Biochemist: The target is a phosphoglycerate mutase from Rhodospirillales, possibly just one domain of it, and the binder is a 67-residue minibinder.

Target sequence: MYLLRHGQSEFNVTYAKTRIDPNIPDPELTDEGRSQIHTAAQHLKDKDITKILASPYTRALQTAEIVSDILNLPVQIEELVREHAFFSCDIGSPSSKLSREWPHLDFQHLSECWWPDLNETEHQVKLRGQEFQQKMLALEDWSKTLVVSHWAFIRGLTGQEIDNGAILNIDLQSLSVDTAAPATK

Starting binder: SVEDVYEILEEFVGADSEVYRKAREWAEENGPESPSELVYFILMWFRQNGRPPEELEELLKEYLPPR

Co-folded model of the target and the binder:
């Protein structure tokens, strides 16, 4: 399975400088973010990938659209791979709005407000990663799937931290599922 | 570490402050896995109750992910 962190967004630019939430709900990719994804898509052209799963956040949808156009692959929406909900960027767009803006994508399985309150814990993100892992392992094509996701979800699933537009190739079968409760410090 | 976050918070707001007491209570009830979880709680408390001192906020940011 391939994991792609979305390209640089307008939130990432300001947050990288200040570490203060710039109050930008559902931010879009920057021009640099789009350039990062064009580069990432070139590295994916020779991979055995047959479909794309995308988080419902606009920055992930725009990332998935660029890759889909270059690779000629279908995109499906997967809410389990959404970001850790804490900052303004983790406020989503309503699924009715997404359906109007992305008429070629299917959002019918999403609630109107599919993102949680901005108080999700790191433990809840890890549990959601384990849920996603189990869902994907039940499918025959998990190894041929590209997943467009976010920094904290990818870290919660894999233990790895990657930059905007970076790619991981992971063996979903080799990931640990032995953490059922948070470790205390 | 989580203990480093307590020490930073106490230095700026004092152990008798509401935010310090609430942070200790929350952490004892929830068992944070990392110092970032405790920092998320503290920043959430300030969202509802006022702004943190600027120097405190700068020190706490070091525990947040680079997202």
């Amino acid at each position: 399975m391939y994991l792609l962190r979305h390209g640089q967004s307008e939130f990432n630019v300001t947050y990288a400088k200040t570490r203060i939430d710039p109050n930008i709900p559902d931010p879009e990719l920057t021009d640099e973010g789009r350039s990062q994804i064009h580069t990432a898509a070139q590295h994916l052209k020779d991979k055995d990938i047959t479909k794309i799963l995308a988080s419902p956040y606009t920055r992930a949808l725009q990332t998935a659209e660029i890759v889909s156009d270059i690779l000629n692959l279908p995109v499906q929406i997967e809410e389990l791979v959404r970001e850790h909900a804490f900052f303004s960027c983790d406020i989503g767009s309503p699924s009715s709005k997404l359906s109007r803006e992305w008429p070629h994508l299917d959002f019918q399985h999403l609630s109107e407000c599919w993102w949680p309150d901005l108080n999700e814990t790191e433990h809840q993100v890890k549990l959601r990663g384990q849920e996603f892992q189990q869902k994907m392992l039940a499918l025959e094509d998990w190894s041929k799937t590209l997943v467009v996701s976010h920094w904290a979800f990818i870290r919660g699933l894999t233990g790895q931290e990657i930059d905007n537009g970076a790619i991981l190739n992971i063996d979903l079968q080799s990931l640990s599922v032995d953490t059922a409760a948070p470790a205390t410090k | 570490s989580v203990e480093d976050v307590y020490e930073i918070l106490e230095e700026f707001v004092g152990a008798d402050s509401e935010v310090y007491r609430k942070a200790r209570e929350w952490a004892e009830e929830n068992g944070p896995e990392s110092p970032s979880e405790l920092v998320y709680f503290i920043l959430m408390w300030f969202r509802q109750n006022g702004r943190p001192p600027e120097e405190l906020e700068e020190l706490l940011k070091e525990y947040l992910p680079p997202r």

Where on the target does it sit?

Structural biologist: On a surface of helices and loops that includes aromatic Phe86, Phe87 and Trp151, acidic Glu83, Asp90 and Glu122, and the loop bearing Arg19 and Ile20. Every structure and outcome here comes from computational prediction, not measurement.

Biochemist: What should the binder mutation Glu33→Ser do to target engagement?

Structural biologist: Probably nothing. From a binder loop, Glu33 hydrogen-bonds to the target's His123, forms a salt bridge with Lys126 and rests against Ala183. Serine only grazes Lys126, so those interactions seem dispensable. The starting design remains the incumbent, our best so far.

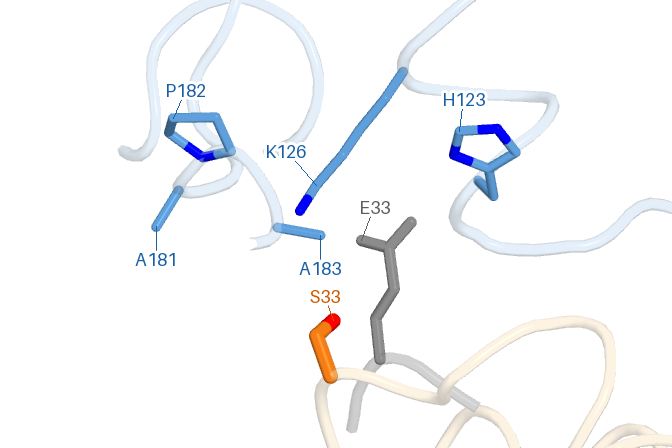
Glu33→Ser near target His123, Lys126 and Ala183, with the old side chain gray, the new one orange and target residues blue. Each close-up shows one of several predicted models, with close polar atoms joined by dashes; the text goes by what most predictions agree on, which may be fewer bonds.

Biochemist: True or false: Glu33→Gln, Glu37→Leu and Tyr40→Asp together strengthen predicted binding.

Structural biologist: False; it weakens, and the incumbent stays. The variant cannot be placed reliably on the target. In the incumbent's helix 3, Glu37 lies against target Glu122, and Tyr40 against His84, Phe86, Phe87 and Glu122. I suspect Asp40, which trades a broad ring for a negative charge near an acid, but no mutation is isolated.

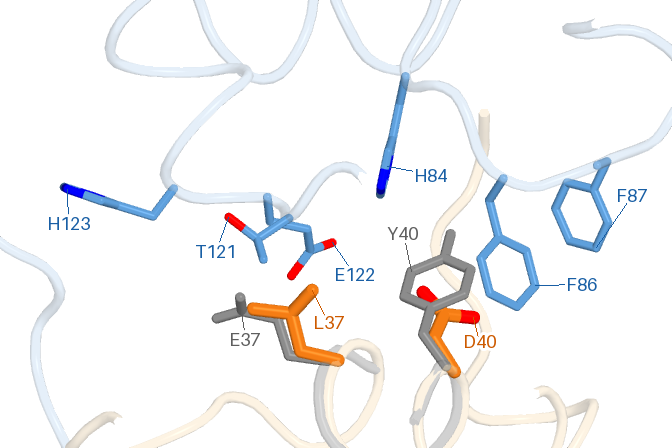
Tyr40→Asp and Glu37→Leu laid onto the earlier design's pose, near target His84, Phe86, Phe87 and Glu122.

Biochemist: Is Lys61→Gly predicted to strengthen or weaken binding?

Structural biologist: To strengthen it, making this the incumbent. Lys61, in helix 4, hydrogen-bonds to the target's Thr18 backbone and leans on Arg19. Glycine instead hydrogen-bonds to Arg19 through its own backbone, and binder Glu57 gains contact with Ile20. Removing a long, positive side chain may let the helix settle against this arginine-bearing loop. The gain comes despite losing Glu33's salt bridge, Tyr40's contact with Phe87 and Pro65's backbone hydrogen bond to target Tyr15.

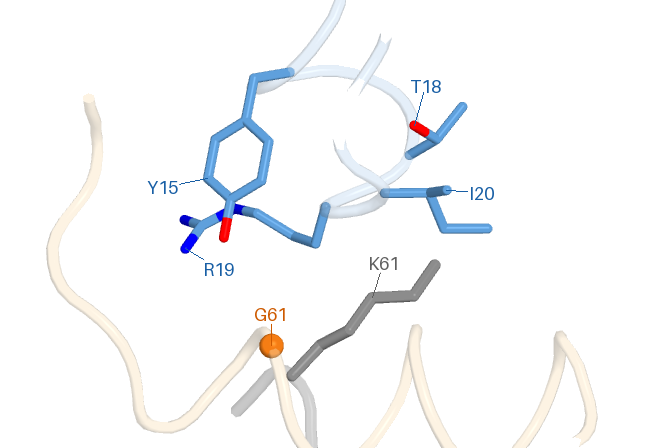
Lys61→Gly beside target Thr18, Arg19 and Ile20.

Biochemist: Does the Ser34→Asn variant show higher predicted affinity than the incumbent?

Structural biologist: No, comparable, so we keep Ser34. This loop residue now only brushes target Glu122, and asparagine finds no lasting contact. There is apparently little to lose here.

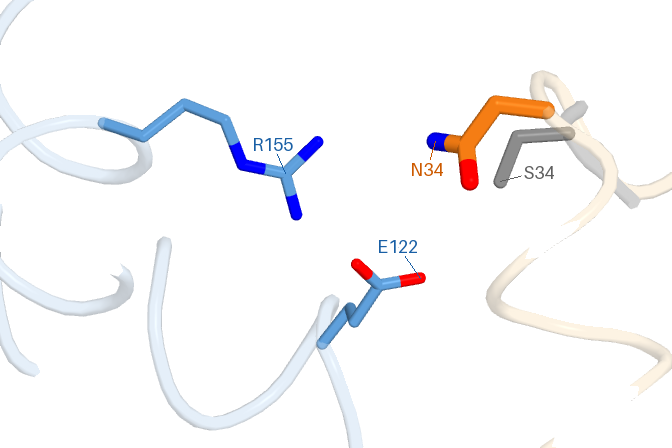
Ser34→Asn near target Glu122 and Arg155.

Biochemist: Would you rate Met44→Thr positive, negative or null for affinity?

Structural biologist: Null, by the prediction, and the incumbent stands. Met44 reaches from helix 3 to the target's Phe86 and Asn119, while the shorter threonine hardly reaches Phe86. Methionine's packing seems to add little.

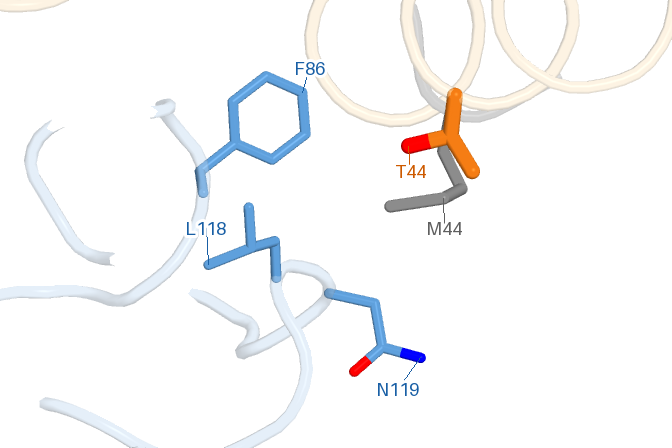
Met44→Thr facing target Phe86, Leu118 and Asn119.

Biochemist: What is the expected outcome of Arg67→Lys?

Structural biologist: Likely improved binding, so it becomes the incumbent. At the binder's C-terminus, either residue forms a salt bridge with target Asp90, hydrogen-bonds to the His84 backbone and lies against Phe11 and Phe87. Lysine gives up arginine's contact with Tyr15 and backbone hydrogen bond to Asn12, but picks up Glu83 and Cys89. Its compact charged tip may fit this acidic pocket better than arginine's broad one.

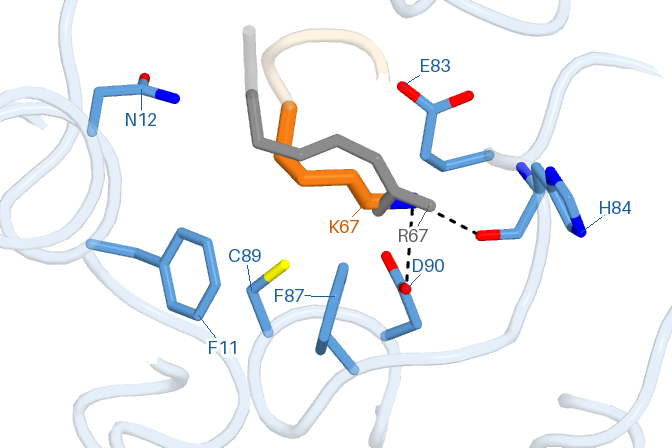
Arg67→Lys among target Phe11, Glu83, His84, Phe87, Cys89 and Asp90.

Biochemist: Predict what Asn30→Arg with Lys67→Arg does to engagement.

Structural biologist: It probably weakens it, so neither is kept. Asn30, in helix 2, skims target Thr184, and arginine there holds no contact. Arg67 regains Tyr15 and Asn12 but loses Glu83 and Cys89. That reverses the previous mutation, making it the likelier cause, though Arg30 may contribute.

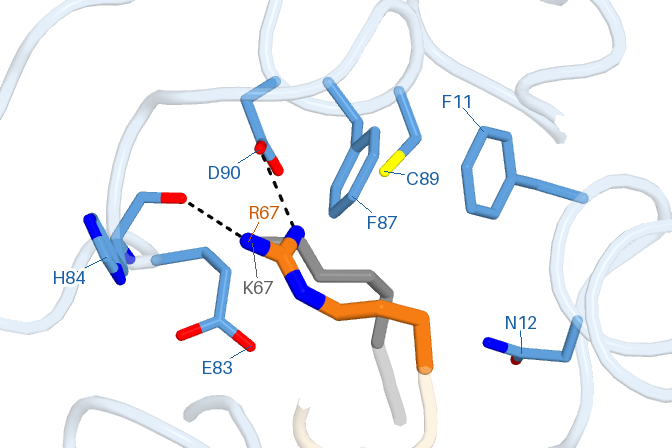
Lys67→Arg among target Phe11, Asn12, Glu83, Phe87, Cys89 and Asp90.

Biochemist: True or false: combining Glu37→Ser, Glu62→Ser and Lys67→Val improves predicted binding.

Structural biologist: False; it gets weaker, and the incumbent holds. Ser37 replaces a like-charge encounter with hydrogen bonds to target Glu122, which looks favorable. Position 62, in helix 4, grazes Arg19 either way. Val67 keeps nonpolar contacts with Phe11, Phe87 and Cys89 and adds Tyr15 and Asn12, but loses the Asp90 salt bridge and the His84 hydrogen bond. The missing charge plausibly outweighs any gains, though these mutations come as a set.

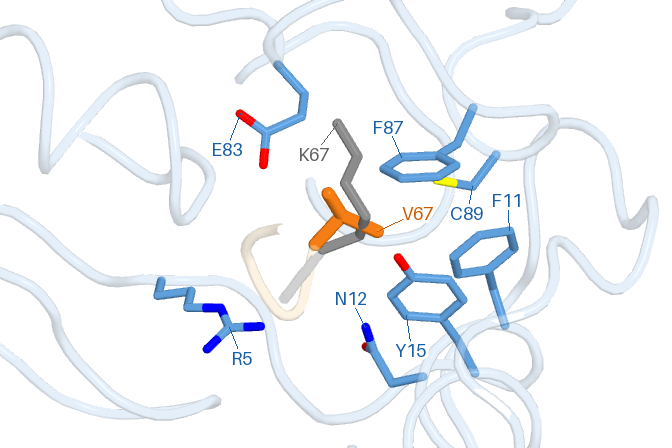
Lys67→Val near target Phe11, Tyr15, Glu83, Phe87 and Cys89.

Biochemist: Should Arg47→Lys strengthen or weaken binding?

Structural biologist: It is predicted to weaken it, so Arg47 stays. From helix 3, both residues hydrogen-bond to the target backbone at Phe86 and Leu118 and lie against Phe86, so the contacts don't explain the difference. Perhaps arginine's flat guanidinium group spans the backbone oxygens with better geometry than lysine's single amine.

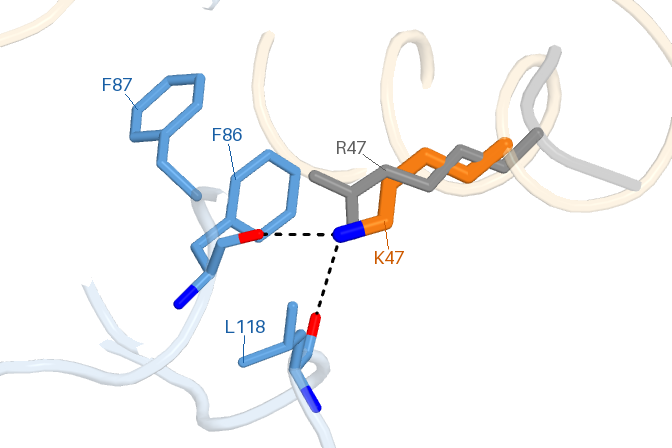
Arg47→Lys beside target Phe86, Phe87 and Leu118.

Biochemist: Does Met44→Leu with Glu62→Ser enhance predicted affinity over the incumbent?

Structural biologist: Yes, and both go into the new incumbent. Leu44 meets target Phe86 and Asn119 just as methionine does, and Ser62 remains at the edge of Arg19. Leucine might offer similar packing with less flexibility to lose on binding, but the contacts show no cause, and neither mutation can take the credit alone.

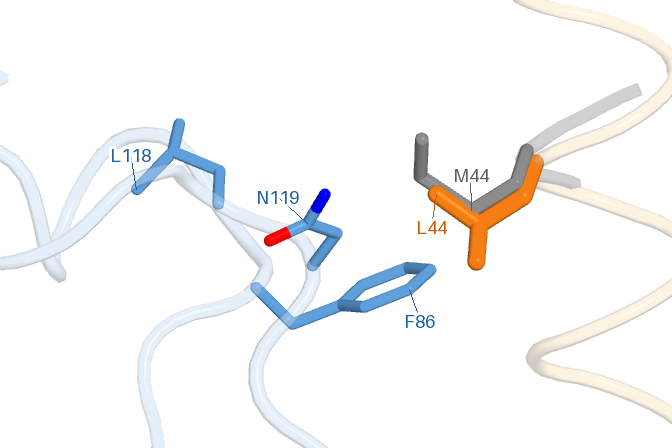
Met44→Leu facing target Phe86, Leu118 and Asn119.

Biochemist: Rate Glu37→Asp, Leu43→Phe and Arg47→Asn together: positive, negative or null?

Structural biologist: Strongly negative for predicted affinity, so none carries forward. All are in helix 3. Asp37 keeps the like charge near target Glu122, and Phe43 touches Phe86 as leucine does. Asn47, much shorter than arginine, loses the Phe86 packing and the hydrogen bonds to the Phe86 and Leu118 backbone. That is the likeliest cause, given how sensitive the position is even to lysine, but the others may share the blame.

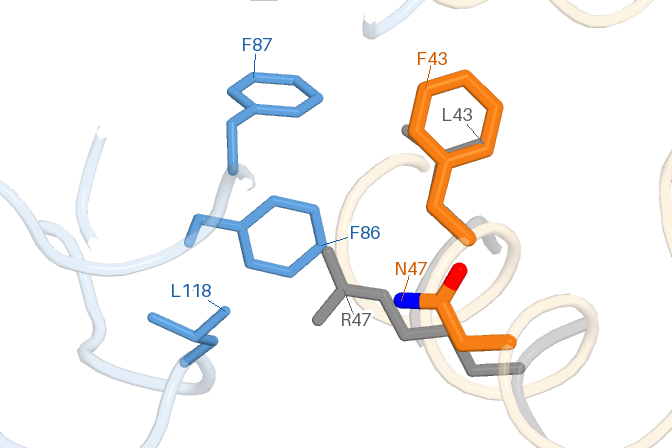
Arg47→Asn and Leu43→Phe near target Phe86, Phe87 and Leu118.

Biochemist: What do you expect from Asn30→Leu, Leu43→Glu and Ser62→Glu?

Structural biologist: Binding is likely much impaired, and the incumbent is unchanged. No trustworthy bound arrangement emerges, so I can only reason from the old contacts. Asn30 and Ser62 are marginal, whereas Leu43 sits against target Phe86. A carboxylate would suit that nonpolar surface poorly, though its effect isn't separated from the rest.

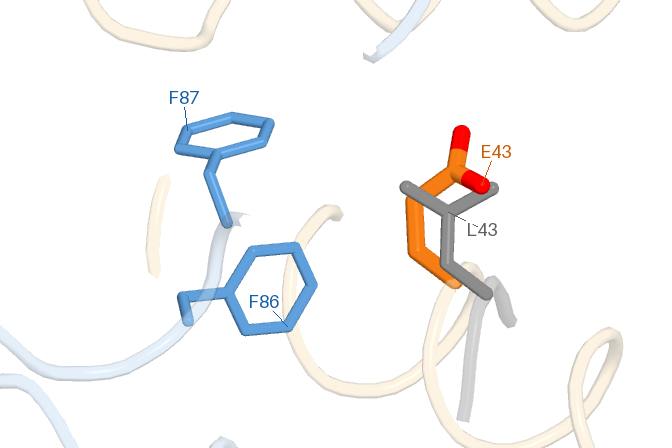
Leu43→Glu near target Phe86 and Phe87.

Biochemist: How should Ser34→Glu, Glu58→Gln and Tyr63→Val affect engagement?

Structural biologist: They probably strengthen it, and this variant takes over as incumbent. Glu34 gives up serine's faint touch on target Glu122. In helix 4, Gln58 lies against Ile20 as glutamate does, and position 63 has no persistent target contact before or after. A neutral amide may be more comfortable beside isoleucine, but the contacts leave the gain unexplained, and it belongs to the group.

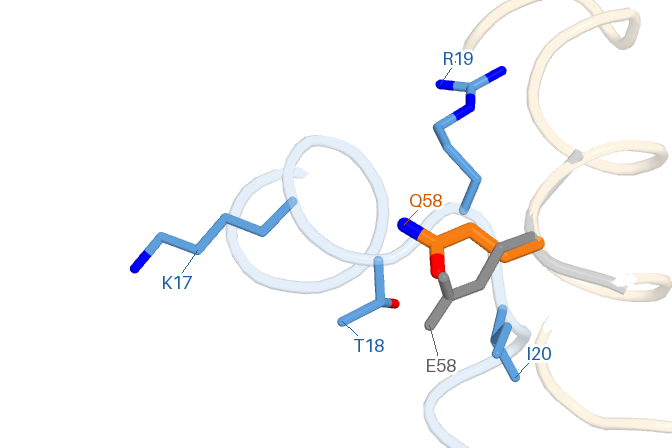
Glu58→Gln beside target Lys17, Thr18, Arg19 and Ile20.

Biochemist: True or false: Glu57→Arg with Lys67→Glu strengthens predicted binding.

Structural biologist: False; it becomes far weaker, and both are dropped. Arg57, in helix 4, exchanges packing against target Ile20 for glancing contact with it and Arg19. Glu67 still touches Phe11, Phe87 and Cys89, and its backbone hydrogen-bonds to Arg5 and Asn12. But the salt bridge and His84 hydrogen bond disappear, and a negative charge now faces Glu83 and Asp90. That repulsion fits the other results at position 67, although Arg57 may also cost something.

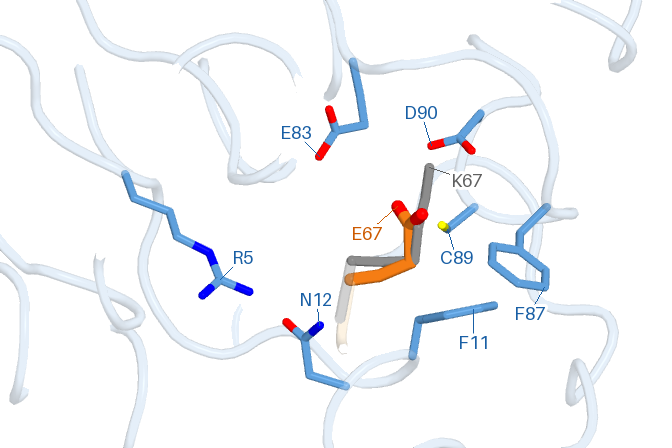
Lys67→Glu among target Arg5, Asn12, Glu83, Phe87 and Asp90.

Biochemist: Is Ser62→Val predicted to strengthen or weaken binding?

Structural biologist: To weaken it greatly, so Ser62 stays. Either residue only skims target Arg19, which doesn't account for so large a drop. Valine, branched next to the backbone, might distort this end of helix 4 and displace the tail that follows, but that is conjecture.

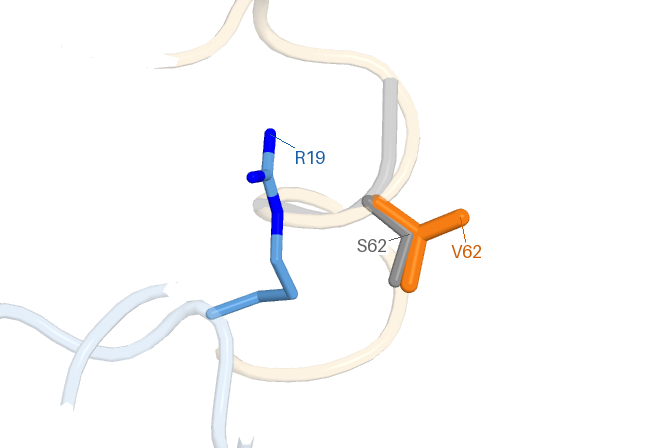
Ser62→Val near target Arg19.

Biochemist: Which design comes out best overall?

Structural biologist: The incumbent, carrying Ser34→Glu, Met44→Leu, Glu58→Gln, Lys61→Gly, Glu62→Ser, Tyr63→Val and Arg67→Lys. It is predicted to bind far better than the starting design, with a confidently modelled interface.

Its sequence is: SVEDVYEILEEFVGADSEVYRKAREWAEENGPEEPSELVYFILLWFRQNGRPPEELEQLLGSVLPPK

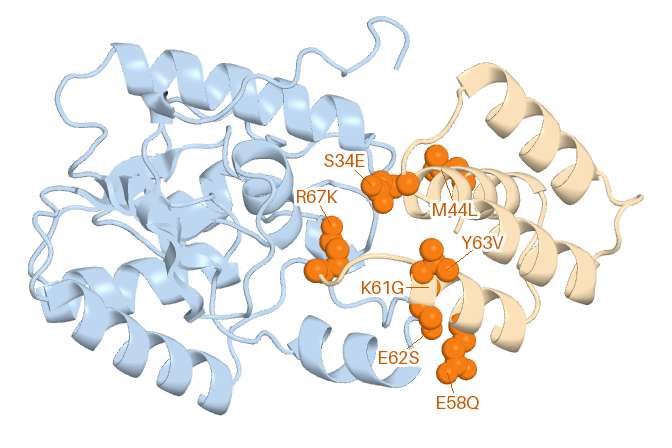
The whole final complex, with the target pale blue, the binder pale orange and side chains that differ from the start as orange spheres.

Biochemist: So what does this target want from a binder?

Structural biologist: The predictions favor positive side chains matched to their sites: lysine at binder position 67, among target Glu83, His84 and Asp90, and arginine at 47, reaching the Phe86 and Leu118 backbone. They favor aromatic or nonpolar cover for target Phe86, supplied by Tyr40, Leu43 and Leu44, with Ser36 nearby hydrogen-bonding to Glu122.

In helix 4 they prefer glycine to lysine at 61, while Glu54, Glu57 and Gln58 rest against target Ile20. In the tail, Leu64's backbone bonds to target Arg19, and Pro65 and Pro66 lie on Trp151, though none of those tail residues is varied. Positions 33 and 34 appear tolerant.

Avoid lysine at 47 and valine at 62, each predicted to hurt on its own, and arginine in place of Lys67. Acids at 40, 43 or 67, valine at 67 and asparagine at 47 also look unfavorable, although that evidence comes only from combined mutations.